The target is an HTH psq-type domain-containing protein from Vibrio, and the sequence shown may be just one domain of it. The binder, an antibody Fv, is modelled against a mostly helical site rich in lysine and glutamate.

Target sequence: MLQKRTSGRPASDDKTIFAVYDQAKTYTNVSVAKQNGISLSTVSRFKRIVKNDPDRFQEYMTKEEYAVLKYKKDIKGK

Starting design: VH: QVQLVQSGSEVKKPGASVTVSCKASGYTFTDYSMHWVRQAPGQGLEWIGWIVPEIDLTNYGQKFEDRVSMTRETSISTAYMELRSLRSDDTAVYYCLTRNYITNTGFEYWGQGTLVTVSS VL: DIQMTQSPSTLSASVGDRVTITCRASQTREGFLAWYQQKPGKAPNILIYKASNLANGVPARFSGGGSGTEFTLTISGLQPDDFATYYCQQDFKIPDTFGQGTKVEIK

A model of the two together, with the target as the first chain:
């Protein structure tokens, strides 16, 4: 039996992950968690997923947001 | 209240350069992108480029890439657009506008416009 | 460049009418389509973002719809303040492009 690192598999598609990230820009993580029926830790995880992989979510972003996230990701070692 | 105040109108000769300024207030200047758009008399809207003031990152339309520079001075919340090698078809009203690329909530404010007239 | 074609170019209407403006894009997505209103001598104002979301402070008589390559702006119950020029805009690909405009005139 494989040992899972989290409860359940990530079942959410990219659109759903991005929607949570996007809502969390305006609303508290607690509010976003309640609105989407997910845990607070899942909200935090989805935000991190988007920030760490902007290329994956490029089609949902403005060109500016993508450019900023890509720039920040590319200079993380500084 | 968000406000973008642009510099005054300009009359230029072909071959000259112009710099239009855009001073922002009422929001955190470095959290938003600044775009520049122009409108020739009686014509539609034409996008020129954008700057992300936080990191001084620019992106220009290919039509303008050789002739435009967008800069900013964050300490005074001001963006600048320089257009070089002016020609008569550069006569237009030039607008700055700010967009919230962080929250994607339709936040968008425009400056009042700056008429640049290029004539011999 | 993404081509944006609006129809009609000019529309004559009366106060109280329901008007619909169409924007056809050669390529775009709902999240990158906006509508603007512009009055003579003034900067444009955003009306609709993400194809169907009403911008803050915009009256409820404005609505956006459509998907894929065809999008609409609808004004239900046209008011005197609505006689203006309307533009669609895409920001899916650089350069951002605008439709040629639709002028809504009093009949």
């Amino acid at each position: 039996m494989l040992q899972k690192r989290t409860s359940g598999r990530p079942a959410s598609d990219d659109k759903t992950i991005f929607a949570v990230y996007d809502q969390a820009k305006t609303y508290t993580n607690v509010s976003v968690a309640k609105q989407n029926g997910i845990s607070l830790s899942t909200v935090s995880r989805f935000k991190r997923i988007v920030k760490n992989d902007p290329d994956r979510f490029q089609e949902y972003m403005t060109k500016e947001e993508y450019a900023v996230l890509k720039y920040k990701k590319d200079i993380k070692g500084k | 209240q968000v406000q973008l105040v642009q510099s005054g109108s300009e009359v230029k000769k072909p071959g000259a350069s112009v710099t239009v300024s855009c001073k922002a207030s009422g929001y955190t200047f470095t959290d938003y992108s600044m775009h520049w758009v122009r409108q020739a008399p009686g014509q539609g809207l034409e996008w020129i480029g954008w700057i992300v003031p936080e990191i001084d990152l620019t992106n220009y339309g290919q039509k303008f890439e050789d002739r435009v520079s967008m800069t900013r001075e964050t300490s005074i919340s001001t963006a600048y657009m320089e257009l070089r090698s002016l020609r008569s078809d550069d006569t237009a009203v030039y607008y700055c506008l700010t967009r919230n690329y962080i929250t994607n909530t339709g936040f968008e404010y425009w400056g009042q416009g700056t008429l640049v007239t290029v004539s011999s | 460049d993404i081509q944006m074609t609006q129809s009609p170019s000019t529309l004559s209407a009366s106060v109280g009418d329901r008007v619909t403006i169409t924007c056809r894009a050669s390529q775009t997505r709902e999240g990158f389509l906006a509508w603007y209103q512009q009055k003579p001598g003034k900067a444009p104002n955003i009306l609709i973002y993400k194809a169907s979301n009403l911008a803050n402070g915009v009256p409820a008589r404005f609505s956006g719809g459509g998907s894929g390559t065809e999008f609409t702006l609808t004004i239900s119950g046209l008011q005197p303040d609505d006689f203006a020029t309307y533009y669609c805009q895409q920001d899916f690909k650089i350069p951002d492009t605008f439709g040629q405009g639709t002028k809504v005139e009093i009949k």

The site includes target Y21, D22, K25 and T26, along with much of the stretch from E59 to K72, where M61 and T62 form a loop between helices. Numbering is sequential along each chain, not by an antibody convention. All structures and changes in binding here are computed from predicted interfaces, and none is measured. Each round mutates the template, the best design so far, and is compared with it.

## Round 1: heavy-chain 54

What does heavy-chain E54G, in CDR-H2, do?

It leaves predicted binding about the same, and the template stays. The glutamate forms a salt bridge with target K72, whereas glycine makes no steady contact. Heavy-chain L57 gains packing against target Y71, so either the bridge contributes little or this offsets its loss.

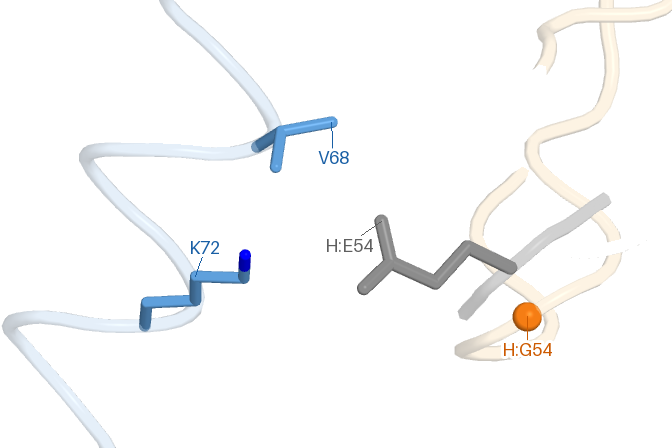
Heavy-chain E54G is shown with target V68 and K72, with the old side chain gray, the new one orange and the target's residues blue. Only one of the repeated predictions is pictured each time, with dashes for its possible hydrogen bonds; the text counts only contacts that most of the models share.

## Round 2: heavy-chain 33

How does heavy-chain S33R, in CDR-H1, fare?

It comes out behind in the prediction and is dropped. Serine packs against target E64 and hydrogen-bonds to it. Arginine could in principle pair with that glutamate, but it cannot be placed with confidence. It may be too long for the space.

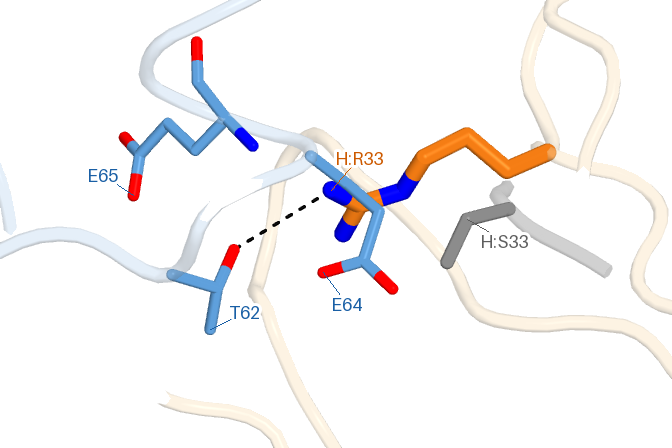
Heavy-chain S33R is shown with target T62, E64 and E65.

## Round 3: heavy-chain 50

What follows from heavy-chain W50M, in CDR-H2?

The calculation finds little difference, so the template keeps tryptophan. Its ring lies against target K63, E64 and A67. Methionine gives up A67 but still reaches K63 and E64, suggesting that a flexible nonpolar chain covers enough of this surface.

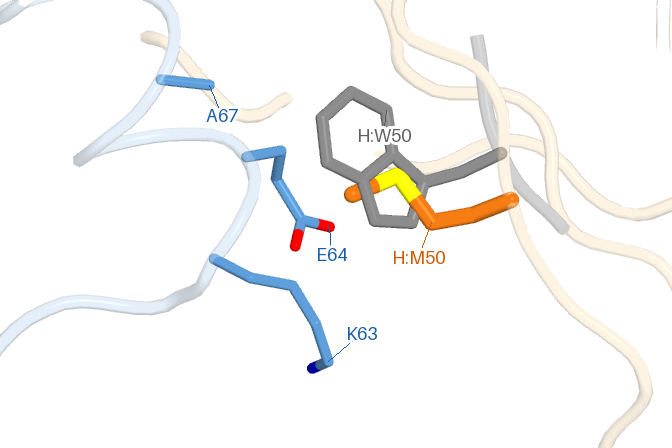
Heavy-chain W50M is shown with target K63, E64 and A67.

## Round 4: heavy-chain 102

Where does heavy-chain I102V, in CDR-H3, leave the design?

It comes out level in the prediction and is not kept. Isoleucine packs against target K25 and hydrogen-bonds to it through the backbone. The position of the shorter valine is uncertain, so contacts cannot explain the tie.

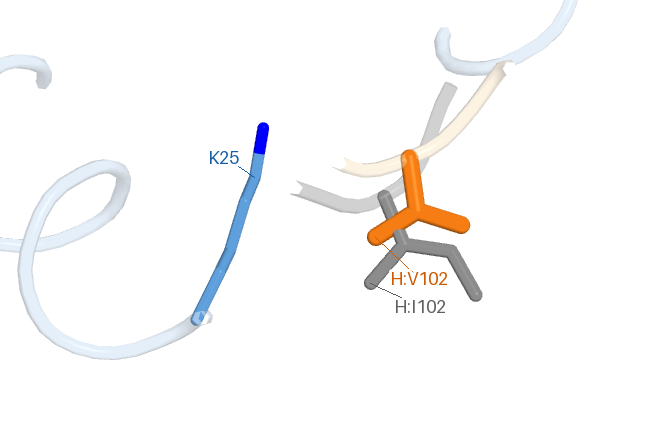
Heavy-chain I102V is shown with target K25.

## Round 5: light-chain 94

What is the effect of light-chain I94V, in CDR-L3?

The mutation is computed to be neutral, and the template stands. Both isoleucine and valine rest against target K63, so the extra carbon of isoleucine seems unnecessary for this contact.

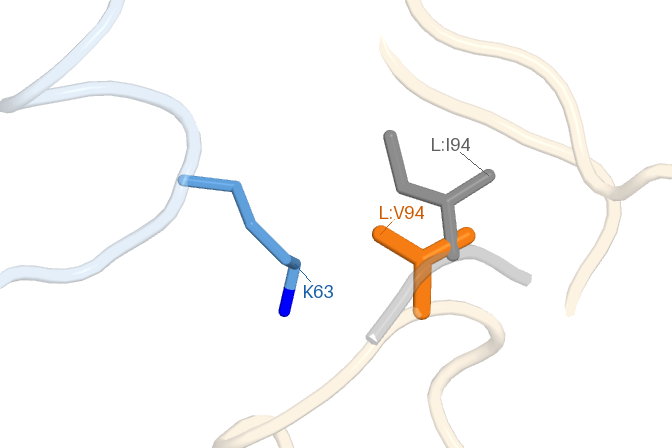
Light-chain I94V is shown with target K63.

## Round 6: light-chain 32

How does light-chain F32I, in CDR-L1, compare?

Predicted binding barely changes, and the mutation is not adopted. Phenylalanine covers target E59, Y60 and M61, while isoleucine shifts to M61 and T62. Light-chain D91 gains a salt bridge with target K63, but like charges also draw close: light-chain D91 to target E64, and light-chain K50 to target K25. Heavy-chain I55 loses target V68. These changes may roughly cancel.

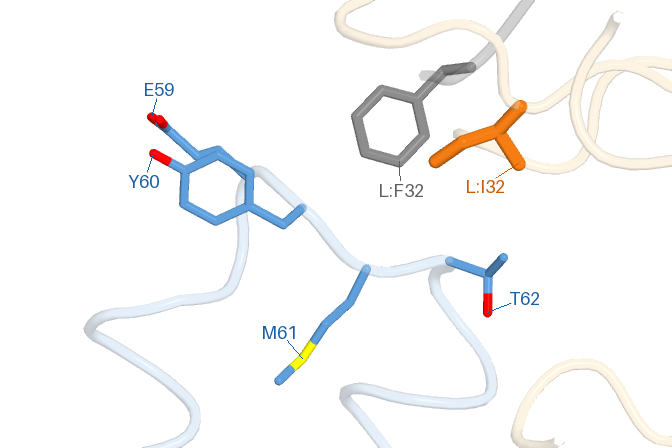
Light-chain F32I is shown with target E59, Y60, M61 and T62.

## Round 7: heavy-chain 35

What happens with heavy-chain H35N, at the end of CDR-H1?

It is neither favored nor disfavored by the calculation, so histidine stays. Histidine hydrogen-bonds to target E64, which the shorter asparagine only grazes. That bond appears dispensable, perhaps because heavy-chain S33 also engages E64.

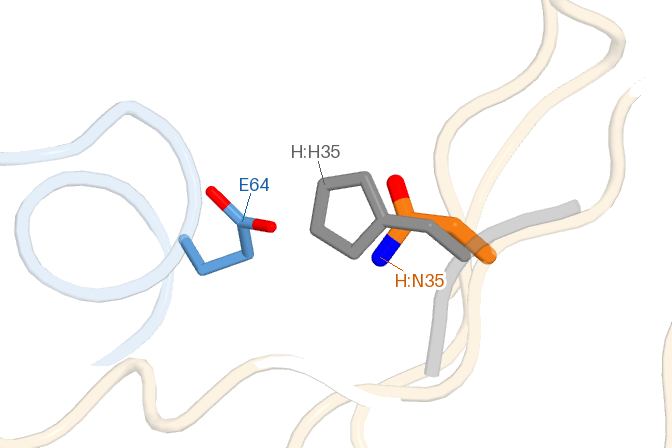
Heavy-chain H35N is shown with target E64.

## Round 8: heavy-chain 102

What does heavy-chain I102F do?

It is predicted to boost binding greatly and becomes the template. Phenylalanine preserves the backbone hydrogen bond and packing with target K25, and also reaches target E65. Its broad ring plausibly covers the nonpolar stems of both charged side chains.

The surrounding loop gains contacts too. Heavy-chain R99 packs against target T62, and the backbone of heavy-chain Y101 hydrogen-bonds to that same threonine. A better-seated CDR-H3 seems to outweigh R99 nearing the like charge of target K63 and heavy-chain W50 losing target A67.

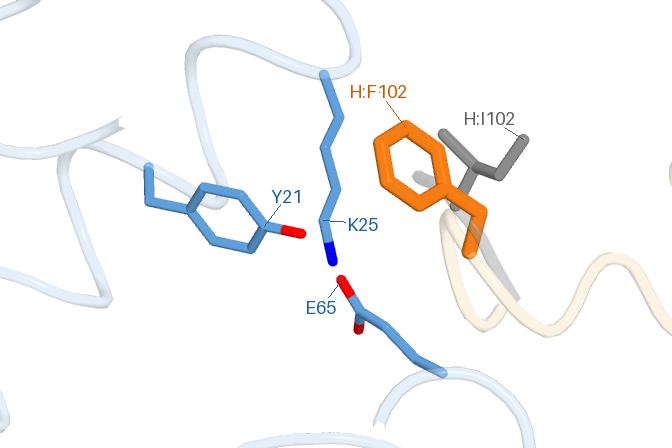
Heavy-chain I102F is shown with target Y21, K25 and E65.

## Round 9: light-chain 32

How does light-chain F32L fare?

It comes out far behind in the prediction and is discarded. In this template phenylalanine packs against target Y60 and M61, while leucine merely brushes M61 and T62. Heavy-chain W50, V52 and R99 lose their packing with target K63, E64 and T62, respectively.

New contacts, including a hydrogen bond from light-chain R29 to the backbone of target Q58, apparently do not compensate. Isoleucine is tolerated here in the starting design, so the cost may depend on shape or on the template.

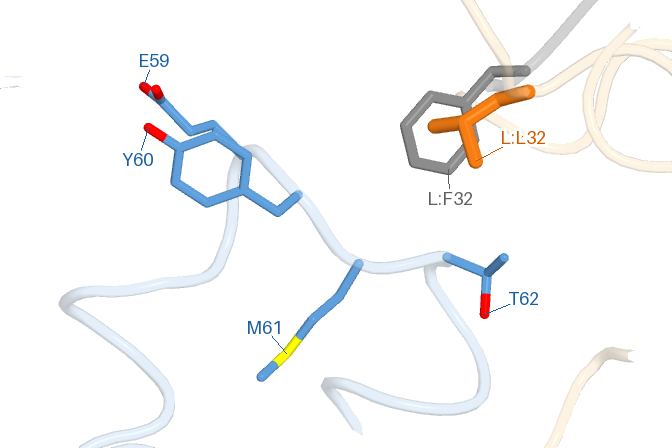
Light-chain F32L is shown with target E59, Y60, M61 and T62.

## Round 10: light-chain 92

What comes of light-chain F92Y, in CDR-L3?

It is disfavored by the calculation, and phenylalanine remains. The original ring lightly touches target E59 and K63, and tyrosine keeps only the faint contact with K63. The added hydroxyl may fit poorly, though such slight contacts explain little.

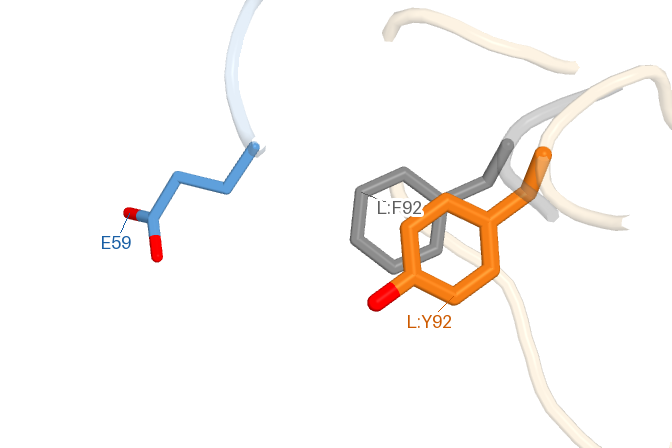
Light-chain F92Y is shown with target E59.

## Round 11: light-chain 29

What is the result of light-chain R29K, in CDR-L1?

It is predicted to diminish binding sharply and is not carried forward. Arginine forms a salt bridge with target E59, which lysine hardly reaches. Heavy-chain S33 loses its hydrogen bond to target E64, and heavy-chain V52 and R99 lose packing, although heavy-chain W50 regains target A67. Positive charge alone seems insufficient, and arginine's longer reach and forked tip probably matter.

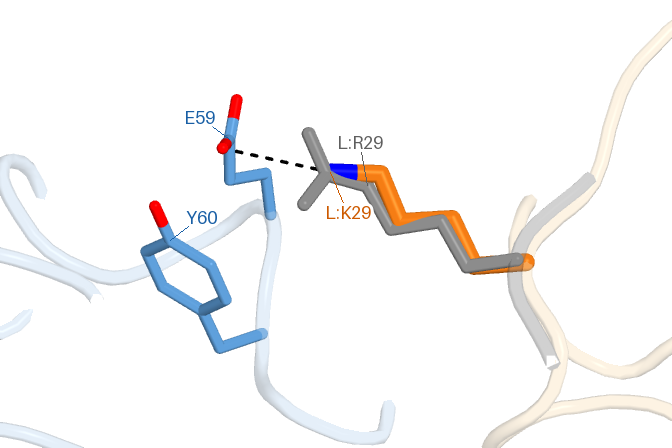
Light-chain R29K is shown with target E59 and Y60.

## Round 12: heavy-chain 32

Where does heavy-chain Y32R, in CDR-H1, leave the design?

It comes out ahead in the prediction and joins heavy-chain I102F in the template. Neither tyrosine nor arginine touches the target steadily, so contacts do not explain the gain. An indirect effect on loop shape or charge is possible.

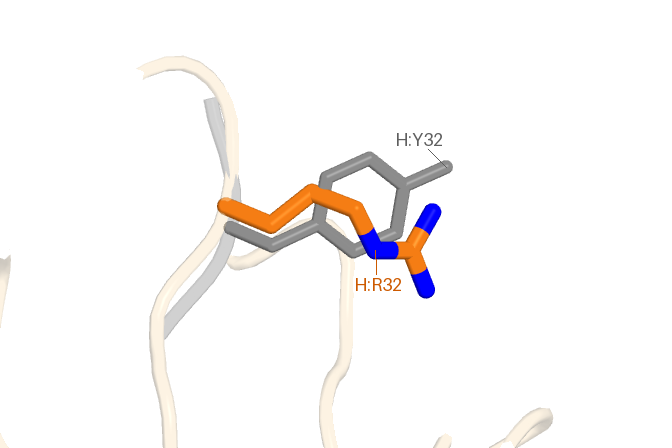
Heavy-chain Y32R is shown, with no target residue close enough to draw.

## Round 13: heavy-chain 102

How does heavy-chain F102E compare?

It is computed to be unfavorable, so the template keeps its ring. Glutamate retains the backbone hydrogen bond and packing with target K25, but forms no salt bridge with it and loses target E65. Light-chain F92 also loses its packing against target E59. Nonpolar coverage seems to suit this spot better than an acid, which E65 could repel.

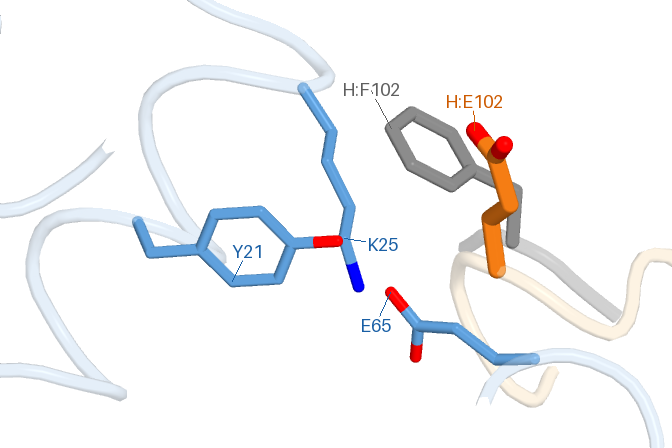
Heavy-chain F102E is shown with target Y21, K25 and E65.

## Round 14: heavy-chain 101

What follows from heavy-chain Y101H, in CDR-H3?

The calculation strongly disfavors it, and tyrosine stays. Tyrosine packs against target E64, E65 and V68 while its backbone hydrogen-bonds to target T62. Histidine holds none of these steadily. Heavy-chain F102 picks up target V68, but heavy-chain W50 loses target K63 and light-chain F92 loses target E59. The larger ring probably anchors the loop.

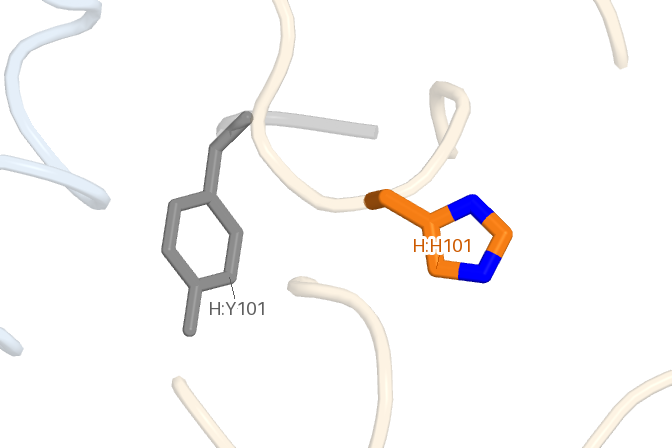
Heavy-chain Y101H is shown with the old binder laid onto the new pose and no target residue close enough to draw.

## Round 15: heavy-chain 104

What happens with heavy-chain N104L, in CDR-H3?

It falls far behind in the prediction and is set aside. Both side chains pack against target T62. The variant even adds packing between heavy-chain T103 and target K25, and a salt bridge between light-chain K50 and target D22. Contacts therefore do not account for the drop, though the polar asparagine may help shape the loop.

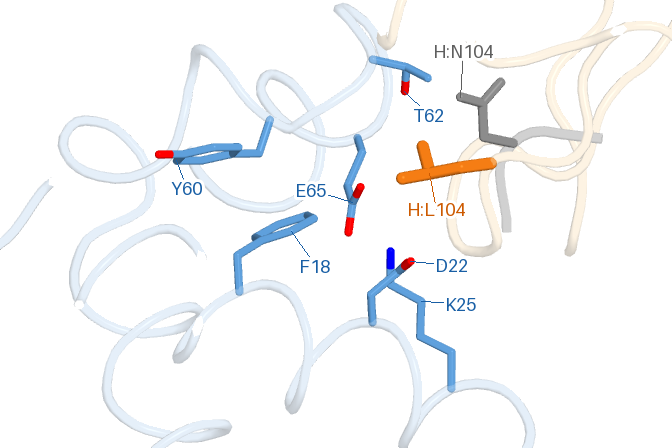
Heavy-chain N104L is shown with target F18, D22, K25, Y60, T62 and E65.

## Round 16: light-chain 32

What does light-chain F32L do in the template carrying heavy-chain Y32R?

It is computed to be highly unfavorable and is not kept. Leucine holds target M61 but gives up phenylalanine's contact with Y60. Light-chain R29 loses its salt bridge with target E59, and heavy-chain F102 loses target E65. A new bridge from light-chain K50 to target D22 apparently cannot make up for them.

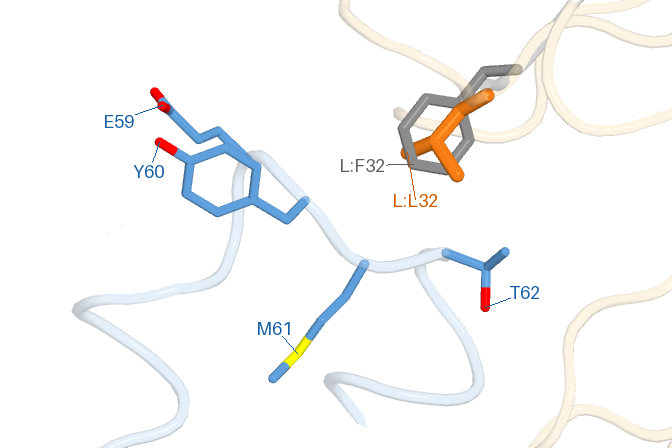
Light-chain F32L is shown with target E59, Y60, M61 and T62.

## Round 17: light-chain 32

How does light-chain F32N fare?

It is predicted to diminish binding greatly, and the template is unchanged. Asparagine makes no steady contact where phenylalanine covers target Y60 and M61, and light-chain F92 loses target E59. A small polar side chain seems a poor match for these largely nonpolar neighbors.

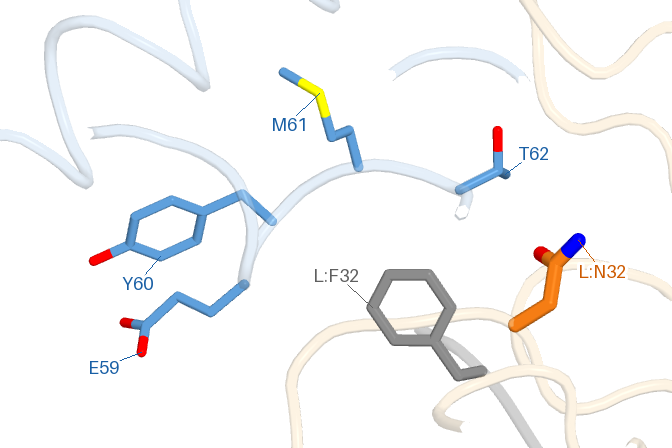
Light-chain F32N is shown with target E59, Y60, M61 and T62.

## The design and its target

The best design carries heavy-chain I102F and Y32R. It comes out far ahead of the start in the prediction, and its interface is modelled with moderate confidence.

Final design: VH: QVQLVQSGSEVKKPGASVTVSCKASGYTFTDRSMHWVRQAPGQGLEWIGWIVPEIDLTNYGQKFEDRVSMTRETSISTAYMELRSLRSDDTAVYYCLTRNYFTNTGFEYWGQGTLVTVSS VL: DIQMTQSPSTLSASVGDRVTITCRASQTREGFLAWYQQKPGKAPNILIYKASNLANGVPARFSGGGSGTEFTLTISGLQPDDFATYYCQQDFKIPDTFGQGTKVEIK

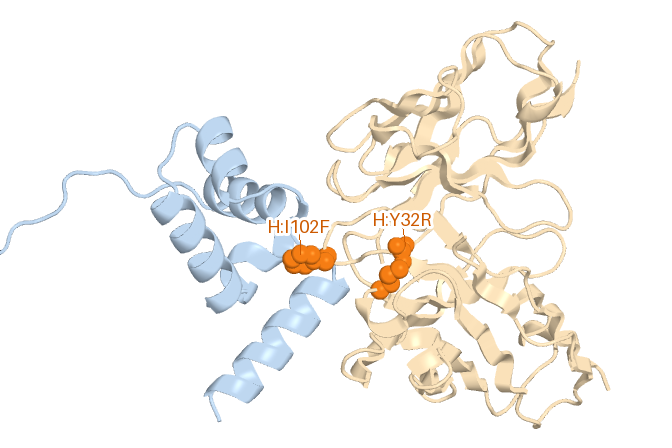
The final complex is shown with the target pale blue, the binder pale orange and the side chains that differ from the start as orange spheres.

The predictions favor aromatic rings laid across this charged surface: heavy-chain Y101 over target E64, E65 and V68, and heavy-chain F102 between target K25 and E65. On the light chain, they favor R29 paired with target E59, F32 against target Y60 and M61, and phenylalanine over tyrosine at 92. They also prefer the small heavy-chain S33 at target E64, heavy-chain N104 beside target T62 and, for unclear reasons, arginine at heavy-chain 32.

Heavy-chain 35, 50 and 54 and light-chain 94 each tolerate the smaller residue tried in the starting design. Elsewhere, similar chemistry is no guarantee: the calculation penalizes lysine at light-chain 29, histidine at heavy-chain 101 and leucine at heavy-chain 104. It also argues against leucine or asparagine at light-chain 32, and against adding arginine at heavy-chain 33 or glutamate at heavy-chain 102, even with an opposite charge nearby on the target.